# Reading a nanobody interface on a fish chemerin

The target is retinoic acid receptor responder protein 2, also called chemerin, from a fish of the order Osteoglossiformes. The site centers on an exposed strand, flanked by helices and loops, and the binder is a 122-residue nanobody. The structures and outcomes described here all come from computation, and none has been checked by experiment.

Target sequence: MNQSLMVLVVIAAFLAPSEGQDAYDQLSNMEKKGVDLALENLNSHSSTQYHFRFFRSLKKFSTESGFGAWFIYHNFYAKATTCTKGTEEPNAKWCTFRNDKPLIECAVCYKIHSDNILSEPKPYISCVRKPSLTEDVQKKREEHCNKMQYSVGTISLLGSTGRE

Starting nanobody: QVQLQESGGGLVQAGGSLRLSCAAAGRTFSINNMGWFRQAPGKEREFVGTMEVVVGITYYADSVKGRFIISRDNAKNTVYLQMNSLKPEDTAVYYCAADRGNVAFFDDPDYWGQGTQVTVSS

A model of the two together, with the target as the first chain:
């Protein structure tokens, strides 16, 4: 009787989270836009020697703001690949993940409408090396992003920030 | 396009405290991280600590954790390094540094100050 339940529990306990390209492909378009923005910033930084790709989500949530607008929070890992900065096909199969570099932990929060990230409020993006990360950092990021979620400056289709 | 100016260096006895300041001028709106490096004679420059300025998150090298505190003055584009429980090993030229973008990297900042000498006597 409990064998079927135990098999399901065991299967679920041994299933690894989706990682890499497969995990990226499972993201919504709105979530992909934020990941892409963060990775563009990470990969363009002058001190970056290797190309980084999306690796795995840690925490994410979204809230509908009305009129087709959404607030997105996404905390995720990026991971260095074997390809150098500026490679033409950075997501190609031969740009495999490497295990000899620290993971990069990114947090993004933003408002988005019709797959376009809004400039107001200004998107928050922060990427740091995982060994430097603390729970206090995560709390401070979420506090900042939660304030953004309740900003009166949601989309105005008439060109206003909505602060009035 | 960003100018960084350190101040507050000097001579201090071991166990003492010193506060460094770094004022930023110019196109400071592009700065997302400000922090500190140091270079002792005959050694490579090493990371001390940084602050992500939007949220005020700080990161420190292990050698200074618990002794050094980075803070900021919201009104003045100024970041401070409070150095407590100083040791002779903390003797170095201290450099303010700043990064653009939304990424906190500790290895190669975009902008550097000229440096200020800190000497800790035994």
């Amino acid at each position: 009787m409990n064998q079927s339940l135990m098999v399901l529990v065991v299967i679920a306990a041994f299933l690894a989270p989706s990682e890499g390209q497969d995990a990226y492909d499972q993201l919504s378009n709105m979530e992909k836009k934020g990941v892409d923005l963060a990775l563009e910033n990470l990969n363009s930084h002058s001190s970056t020697q290797y190309h980084f790709r999306f690796f795995r989500s840690l925490k994410k949530f979204s809230t509908e703001s009305g009129f087709g607008a959404w607030f997105i929070y996404h905390n995720f890992y990026a991971k260095a690949t074997t390809c150098t900065k500026g490679t033409e096909e950075p997501n190609a199969k031969w740009c495999t993940f490497r295990n000899d570099k620290p993971l990069i932990e990114c947090a993004v929060c933003y408002k988005i409408h019709s797959d376009n990230i809004l400039s107001e409020p200004k998107p928050y993006i922060s990427c740091v090396r995982k060994p430097s990360l603390t729970e206090d950092v995560q709390k401070k990021r979420e506090e900042h992003c939660n304030k953004m979620q309740y900003s009166v400056g949601t989309i105005s289709l008439l060109g206003s920030t909505g602060r009035e | 396009q960003v100018q960084l100016q350190e101040s507050g260096g000097g001579l201090v006895q071991a166990g003492g405290s010193l506060r460094l300041s770094c004022a930023a001028a110019g196109r400071t709106f592009s700065i997302n991280n400000m922090g500190w490096f140091r270079q002792a004679p005959g050694k490579e420059r090493e990371f001390v600590g940084t602050m992500e300025v939007v949220v005020g998150i700080t990161y420190y090298a292990d050698s200074v954790k618990g002794r050094f505190i980075i803070s900021r003055d919201n009104a003045k584009n100024t970041v401070y390094l409070q150095m407590n429980s100083l040791k002779p090993e903390d003797t170095a030229v201290y450099y303010c540094a700043a990064d653009r973008g939304n990424v906190a990297f500790f290895d190669d900042p975009d902008y550097w100050g000229q440096g200020t000498q800190v000497t800790v006597s035994s």

Residues are numbered sequentially along each chain, without an antibody numbering scheme. The target's strand runs from Tyr124 to Arg129. The helix bearing Asn41 lies on one side of the site, and the helix bearing Lys140 on the other.

## The binding loops around the strand

Q: What does mutating phenylalanine 105 to leucine do? In the starting design, this CDR3 residue rests against the target's Leu42.

A: The mutation is favored by the calculation, and this becomes the best design so far. Leu105 only grazes the target's Arg129. The contacts don't explain the gain, though a smaller side chain may be easier to accommodate.

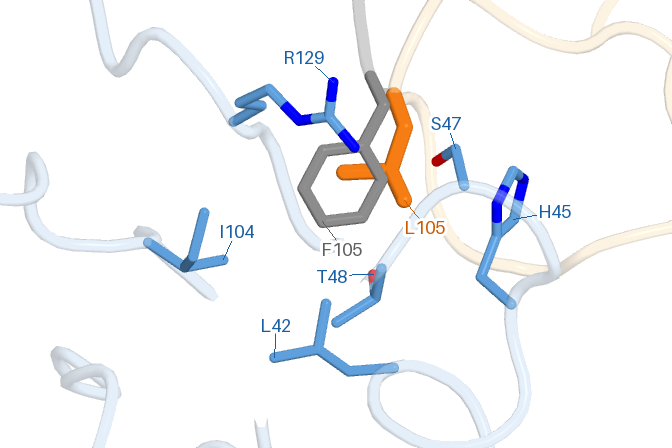
Phenylalanine 105 to leucine near the target's Leu42 and Arg129, with the old side chain gray, the new one orange and target residues blue. Each close-up shows one of several predicted models, with close polar atoms joined by dashes; the description keeps to bonds found in a majority of the models.

Q: What about phenylalanine 29 to serine, in CDR1? The ring brushes the target's Lys122 and Gly159.

A: This is a poorer predicted binder, so Phe29 stays. Serine makes no lasting target contact. The ring's light touch may matter, or it may help shape its own loop.

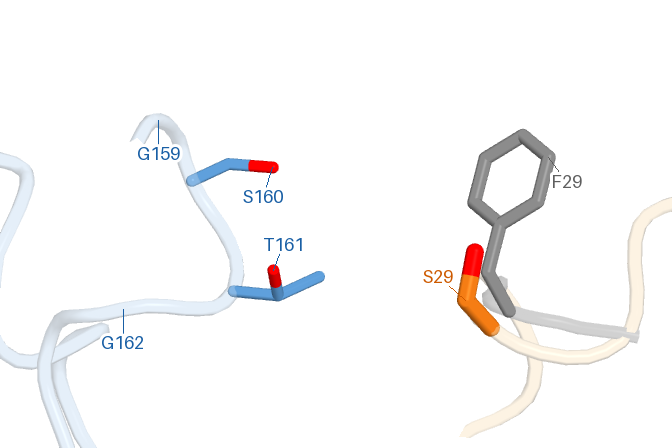
Phenylalanine 29 to serine, with the target's Gly159 through Gly162.

Q: What happens with asparagine 32 to serine, isoleucine 57 to threonine and leucine 105 to phenylalanine together? Asn32 grazes the target's Lys122, Leu105 grazes Arg129, and CDR2's Ile57 lies against Val137, Lys140 and Arg141.

A: The design is predicted to bind far more weakly and is dropped. Ser32 has no steady partner and Thr57 loses Arg141, while Phe105 reaches Leu42, Ser47, Thr48 and Arg129. Phenylalanine has already fared worse than leucine here, despite touching more, but the other mutations may share the blame.

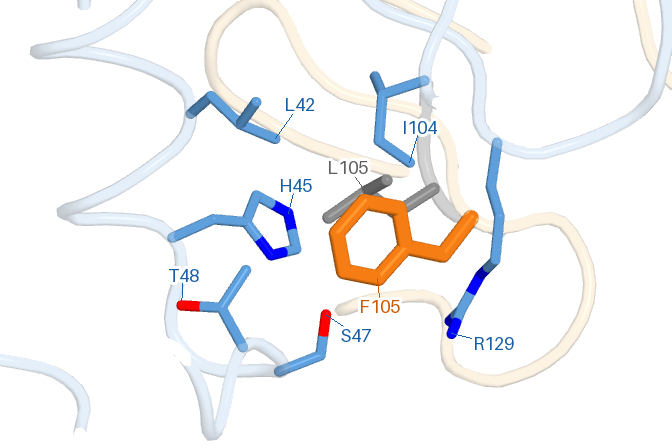
Leucine 105 to phenylalanine, with the target's Leu42, Ser47, Thr48 and Arg129.

## CDR2 and its neighbors

Q: How does valine 54 to proline fare? This CDR2 valine just reaches the target's His144.

A: The calculation rates it about the same, and Val54 is kept. Proline holds no target contact, and the pose shifts. The binder's Glu52 now leans on Tyr124 and its Tyr59 hydrogen-bonds to Ser126, while Ile57 leaves Val137. These changes may roughly cancel.

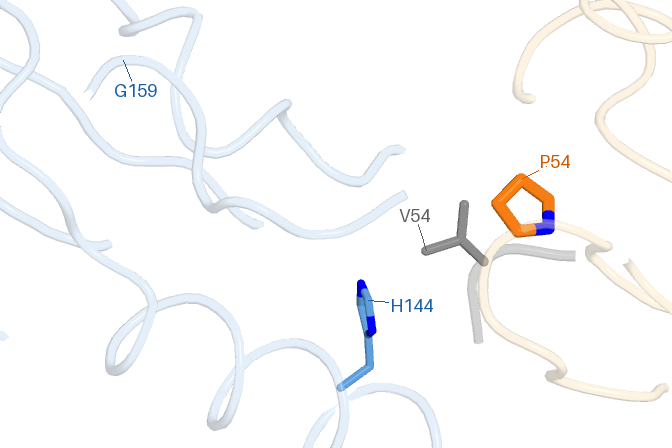
Valine 54 to proline, with the target's His144 and Gly159.

Q: What comes of asparagine 32 to tyrosine with valine 55 to alanine? Asn32 lightly touches the target's Lys122, and Val55 nestles against Tyr124, Lys140 and His144.

A: The pair is disfavored by the calculation and is not kept. The pose moves, Tyr32 finds no steady partner, and Ala55 loses Lys140. Thinner hydrophobic packing at 55 is a plausible cause, though neither mutation is isolated.

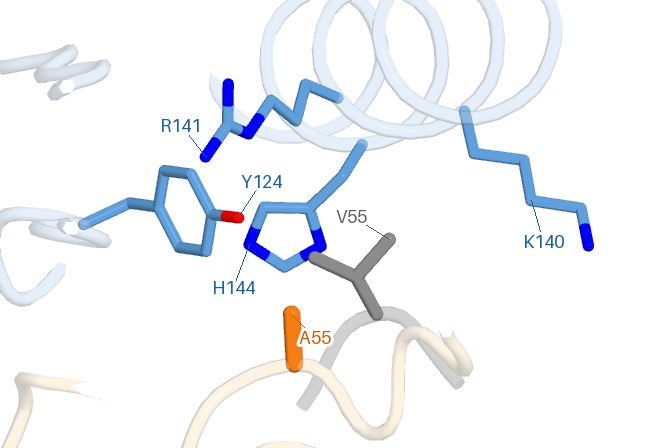
Valine 55 to alanine, with the target's Tyr124, Lys140, Arg141 and His144.

Q: And glutamate 52 to tyrosine with leucine 105 to valine? CDR2's Glu52 hydrogen-bonds to the target's Tyr124 and Ser126, while Leu105 skims Arg129.

A: This is a much poorer predicted binder, and it is discarded. The model cannot place it reliably, so there are no new contacts to interpret. Losing glutamate's hydrogen bonds to the strand could be responsible, but so could the valine.

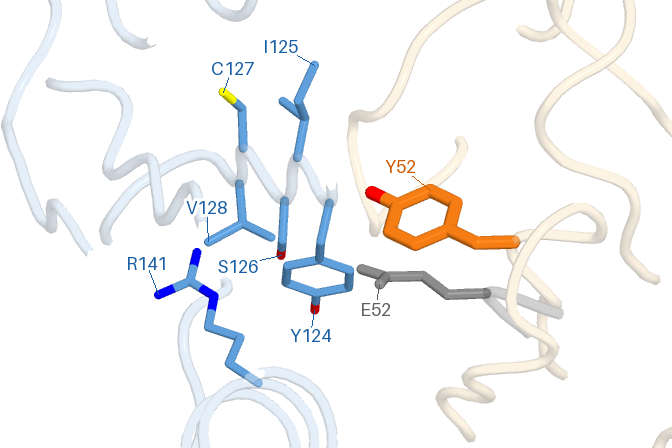
Glutamate 52 to tyrosine, beside the target's strand from Tyr124 to Val128.

## Where the loops meet the target's backbone

Q: What follows from glycine 56 to aspartate plus asparagine 102 to glycine? CDR2's Gly56 has no steady contact. CDR3's Asn102 hydrogen-bonds to the target's Asn41 and rests against it and Ile125.

A: The design is predicted to bind more tightly, and both mutations carry forward. In a shifted pose, Asp56 makes a backbone hydrogen bond to Lys140, and Gly102 pairs backbone to backbone with Cys127. The binder's Gly101 and Val103 gain backbone bonds to Asn41 and His45, respectively. Glycine may let CDR3 settle closer to the strand, while aspartate's charge may suit the nearby lysine.

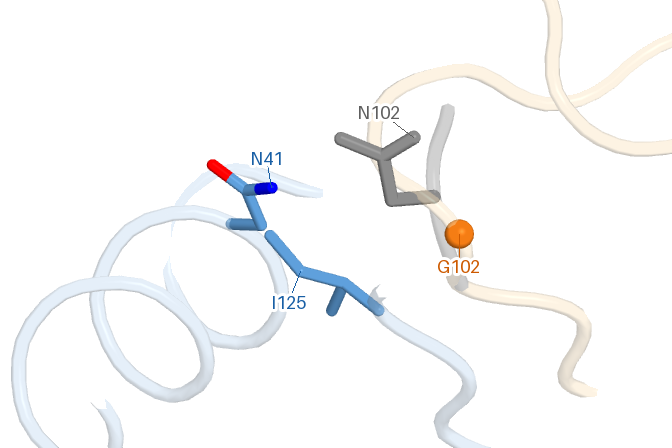
Asparagine 102 to glycine, with the target's Asn41 and Ile125.

Q: What does glycine 102 to isoleucine do at the residue paired with the target's Cys127 backbone?

A: The calculation disfavors it, so glycine remains. Ile102 presses against Leu42, Ile125 and Cys127, but the backbone pairing disappears, as do the neighboring bonds to Asn41 and His45. The side chain probably props the loop away from its polar partners.

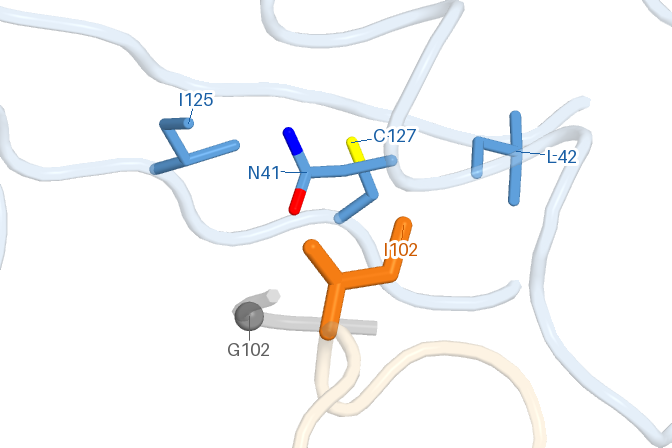
Glycine 102 to isoleucine, with the target's Asn41, Leu42, Ile125 and Cys127.

Q: How do phenylalanine 29 to serine, asparagine 32 to tyrosine and glycine 101 to arginine fare together? Phe29 now has a backbone hydrogen bond to the target's Lys122, Asn32 has no stable contact, and Gly101 bonds through its backbone to Asn41.

A: This is a better predicted binder and becomes the best design so far. Ser29 keeps the Lys122 bond, and neighboring Ile31 adds its own. Tyr32 lies along Lys122 through Ile125 and hydrogen-bonds to Pro123's backbone. Arg101 retains the Asn41 bond, rests against that residue and hydrogen-bonds to Ser44.

Ser29 and Tyr32 both appeared in poorer predicted binders earlier. The intervening pose shift may have brought CDR1 within useful reach, though no mutation here can take sole credit.

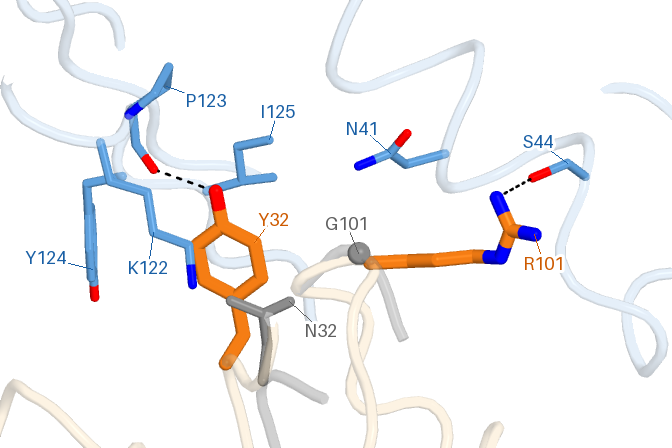
Glycine 101 to arginine and asparagine 32 to tyrosine, with the target's Asn41, Ser44 and Lys122 through Ile125.

## Around Tyr124 and Arg129

Q: What about valine 53 to leucine, at a CDR2 position with no steady target contact?

A: It is predicted to bind more weakly, and Val53 stays. Leucine makes no contact either, yet the binder's Glu52 stops packing against Tyr124, Val55 leaves Lys140, and Asp108 loses a backbone bond to His45. Position 53 may therefore help set the loop's shape.

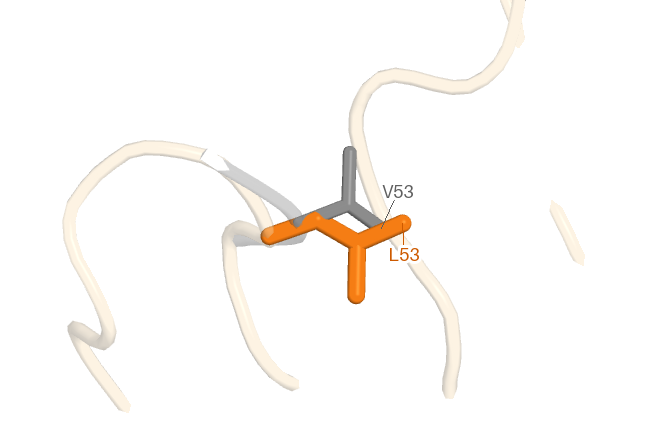
Valine 53 to leucine, with no target residue close enough to draw.

Q: What happens with glutamate 52 to threonine and aspartate 107 to tyrosine? Glu52 bonds to the target's Tyr124 and Ser126. CDR3's Asp107 hydrogen-bonds to Ser47 and forms a salt bridge with Arg129.

A: The calculation strongly disfavors the pair, which is set aside. No trustworthy pose emerges. Threonine is probably too short to replace glutamate, and neutral tyrosine cannot form the salt bridge, but their effects cannot be separated.

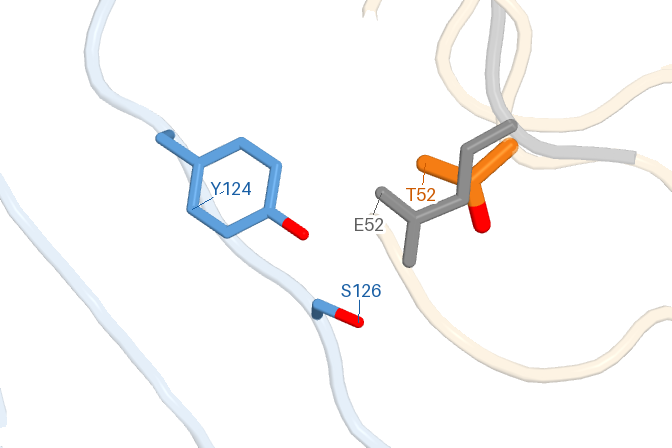
Glutamate 52 to threonine, laid onto the earlier design's pose beside the target's Tyr124 and Ser126.

Q: How does valine 54 to proline fare in this setting, where the valine lies against the target's Tyr124 and His144?

A: It makes a poorer predicted binder, so valine is retained. Proline touches only Tyr124. Glu52's packing on Tyr124 is lost, as are the contacts of Val55 and Asp56 with Lys140. Proline's backbone constraint, tolerated when this position barely participated, seems costly now that it is engaged.

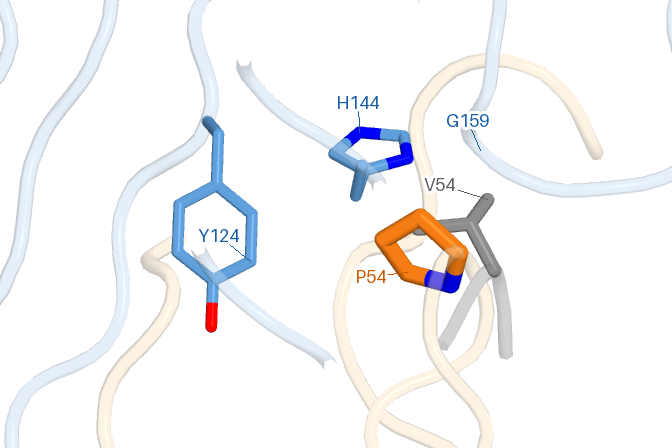
Valine 54 to proline, with the target's Tyr124, His144 and Gly159.

## CDR3 and CDR1 along Ile125

Q: What comes of aspartate 56 to tyrosine with glycine 102 to tryptophan? The old residues make backbone hydrogen bonds to the target's Lys140 and Cys127, respectively.

A: Predicted binding is far weaker, and neither mutation is kept. Tyr56 merely brushes Lys140. Trp102 reaches Leu37, Asn41 and Ile125 and bonds to Asn41, but loses Cys127. CDR1 also loses its bonds from Ile31 to Lys122 and from Tyr32 to Pro123. The bulky ring may lever the binder out of position, although Tyr56 could contribute.

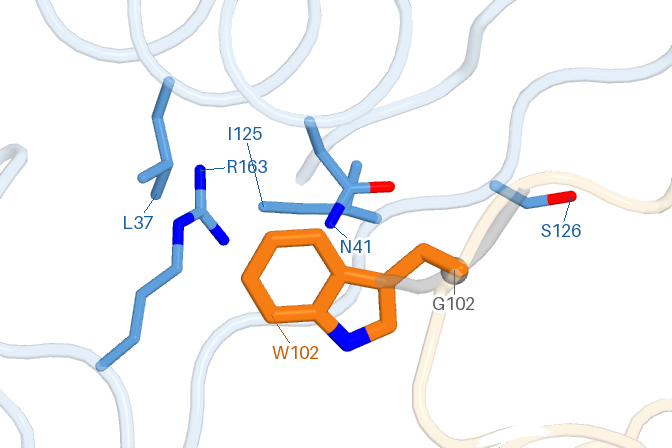
Glycine 102 to tryptophan, with the target's Leu37, Asn41 and Ile125.

Q: What does glycine 102 to histidine do alone, at that same pairing with the target's Cys127?

A: It is strongly disfavored by the calculation, and Gly102 stays. Histidine preserves the pairing and touches Asn41 and Ile125. However, Ser29 and Ile31 lose their backbone bonds to Lys122, and Tyr32 trades its Pro123 bond for one to Lys122. A side chain at 102 appears to disturb surrounding hydrogen bonds even when the Cys127 pairing survives.

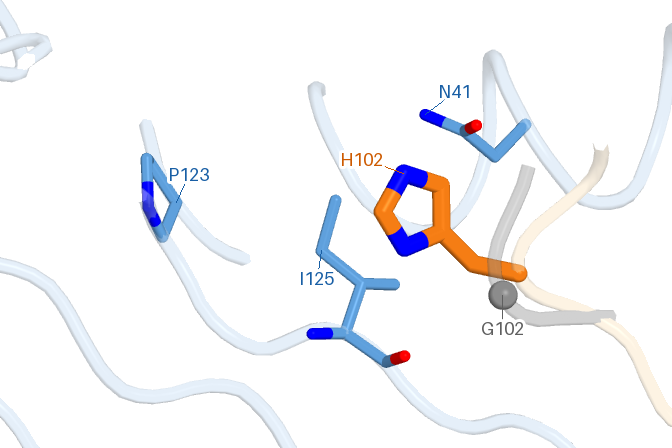
Glycine 102 to histidine, with the target's Asn41, Pro123 and Ile125.

Q: What about tyrosine 32 to phenylalanine? The tyrosine covers the target's Lys122 through Ile125 and hydrogen-bonds to Pro123's backbone.

A: The design is predicted to bind more weakly, so tyrosine is kept. Phe32 rests against Ser126 instead. Ile31 loses its Lys122 bond, and Glu52 and Val54 stop packing against Tyr124. Only a hydroxyl has been removed, which suggests that it holds the ring in place.

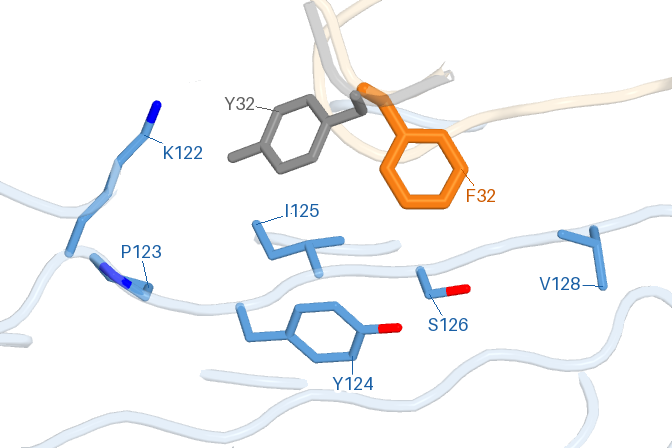
Tyrosine 32 to phenylalanine, with the target's Lys122 through Ser126 and Val128.

## What the target wants

The best design overall carries Ser29, Tyr32, Asp56, Arg101, Gly102 and Leu105. It is a far better predicted binder than the start, with a confidently modelled interface.

Final nanobody: QVQLQESGGGLVQAGGSLRLSCAAAGRTSSIYNMGWFRQAPGKEREFVGTMEVVVDITYYADSVKGRFIISRDNAKNTVYLQMNSLKPEDTAVYYCAADRRGVALFDDPDYWGQGTQVTVSS

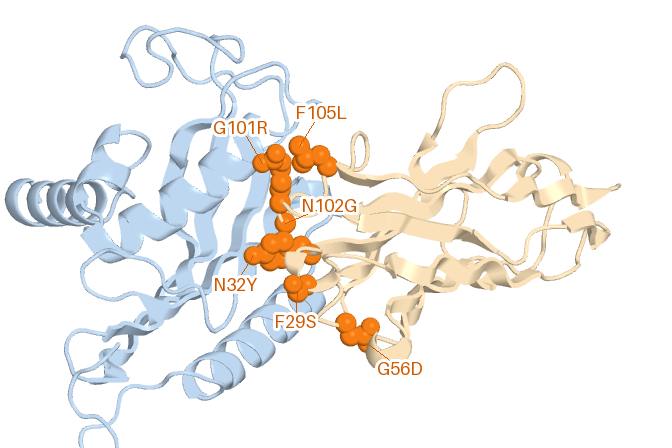
The final complex, with the target pale blue, the binder pale orange and side chains that differ from the start as orange spheres.

The predictions favor a CDR3 that pairs with the target's Cys127 backbone through Gly102 and Ala104, with leucine over phenylalanine at 105. In CDR1, they favor a tyrosine at 32 whose hydroxyl can reach Pro123. In CDR2, they favor valines at 53 and 54, with hydrophobic Val55 and Ile57 against the Lys140 helix, though those last two are changed only in combinations.

With the same caveat, the favored polar residues are Glu52 facing Tyr124 and Ser126, Asp56 beside Lys140, Arg101 near Asn41 and Ser44, and Asp107 opposite Arg129. The calculations argue against bulk at 102, proline in a closely fitted CDR2, and extra packing that costs backbone hydrogen bonds.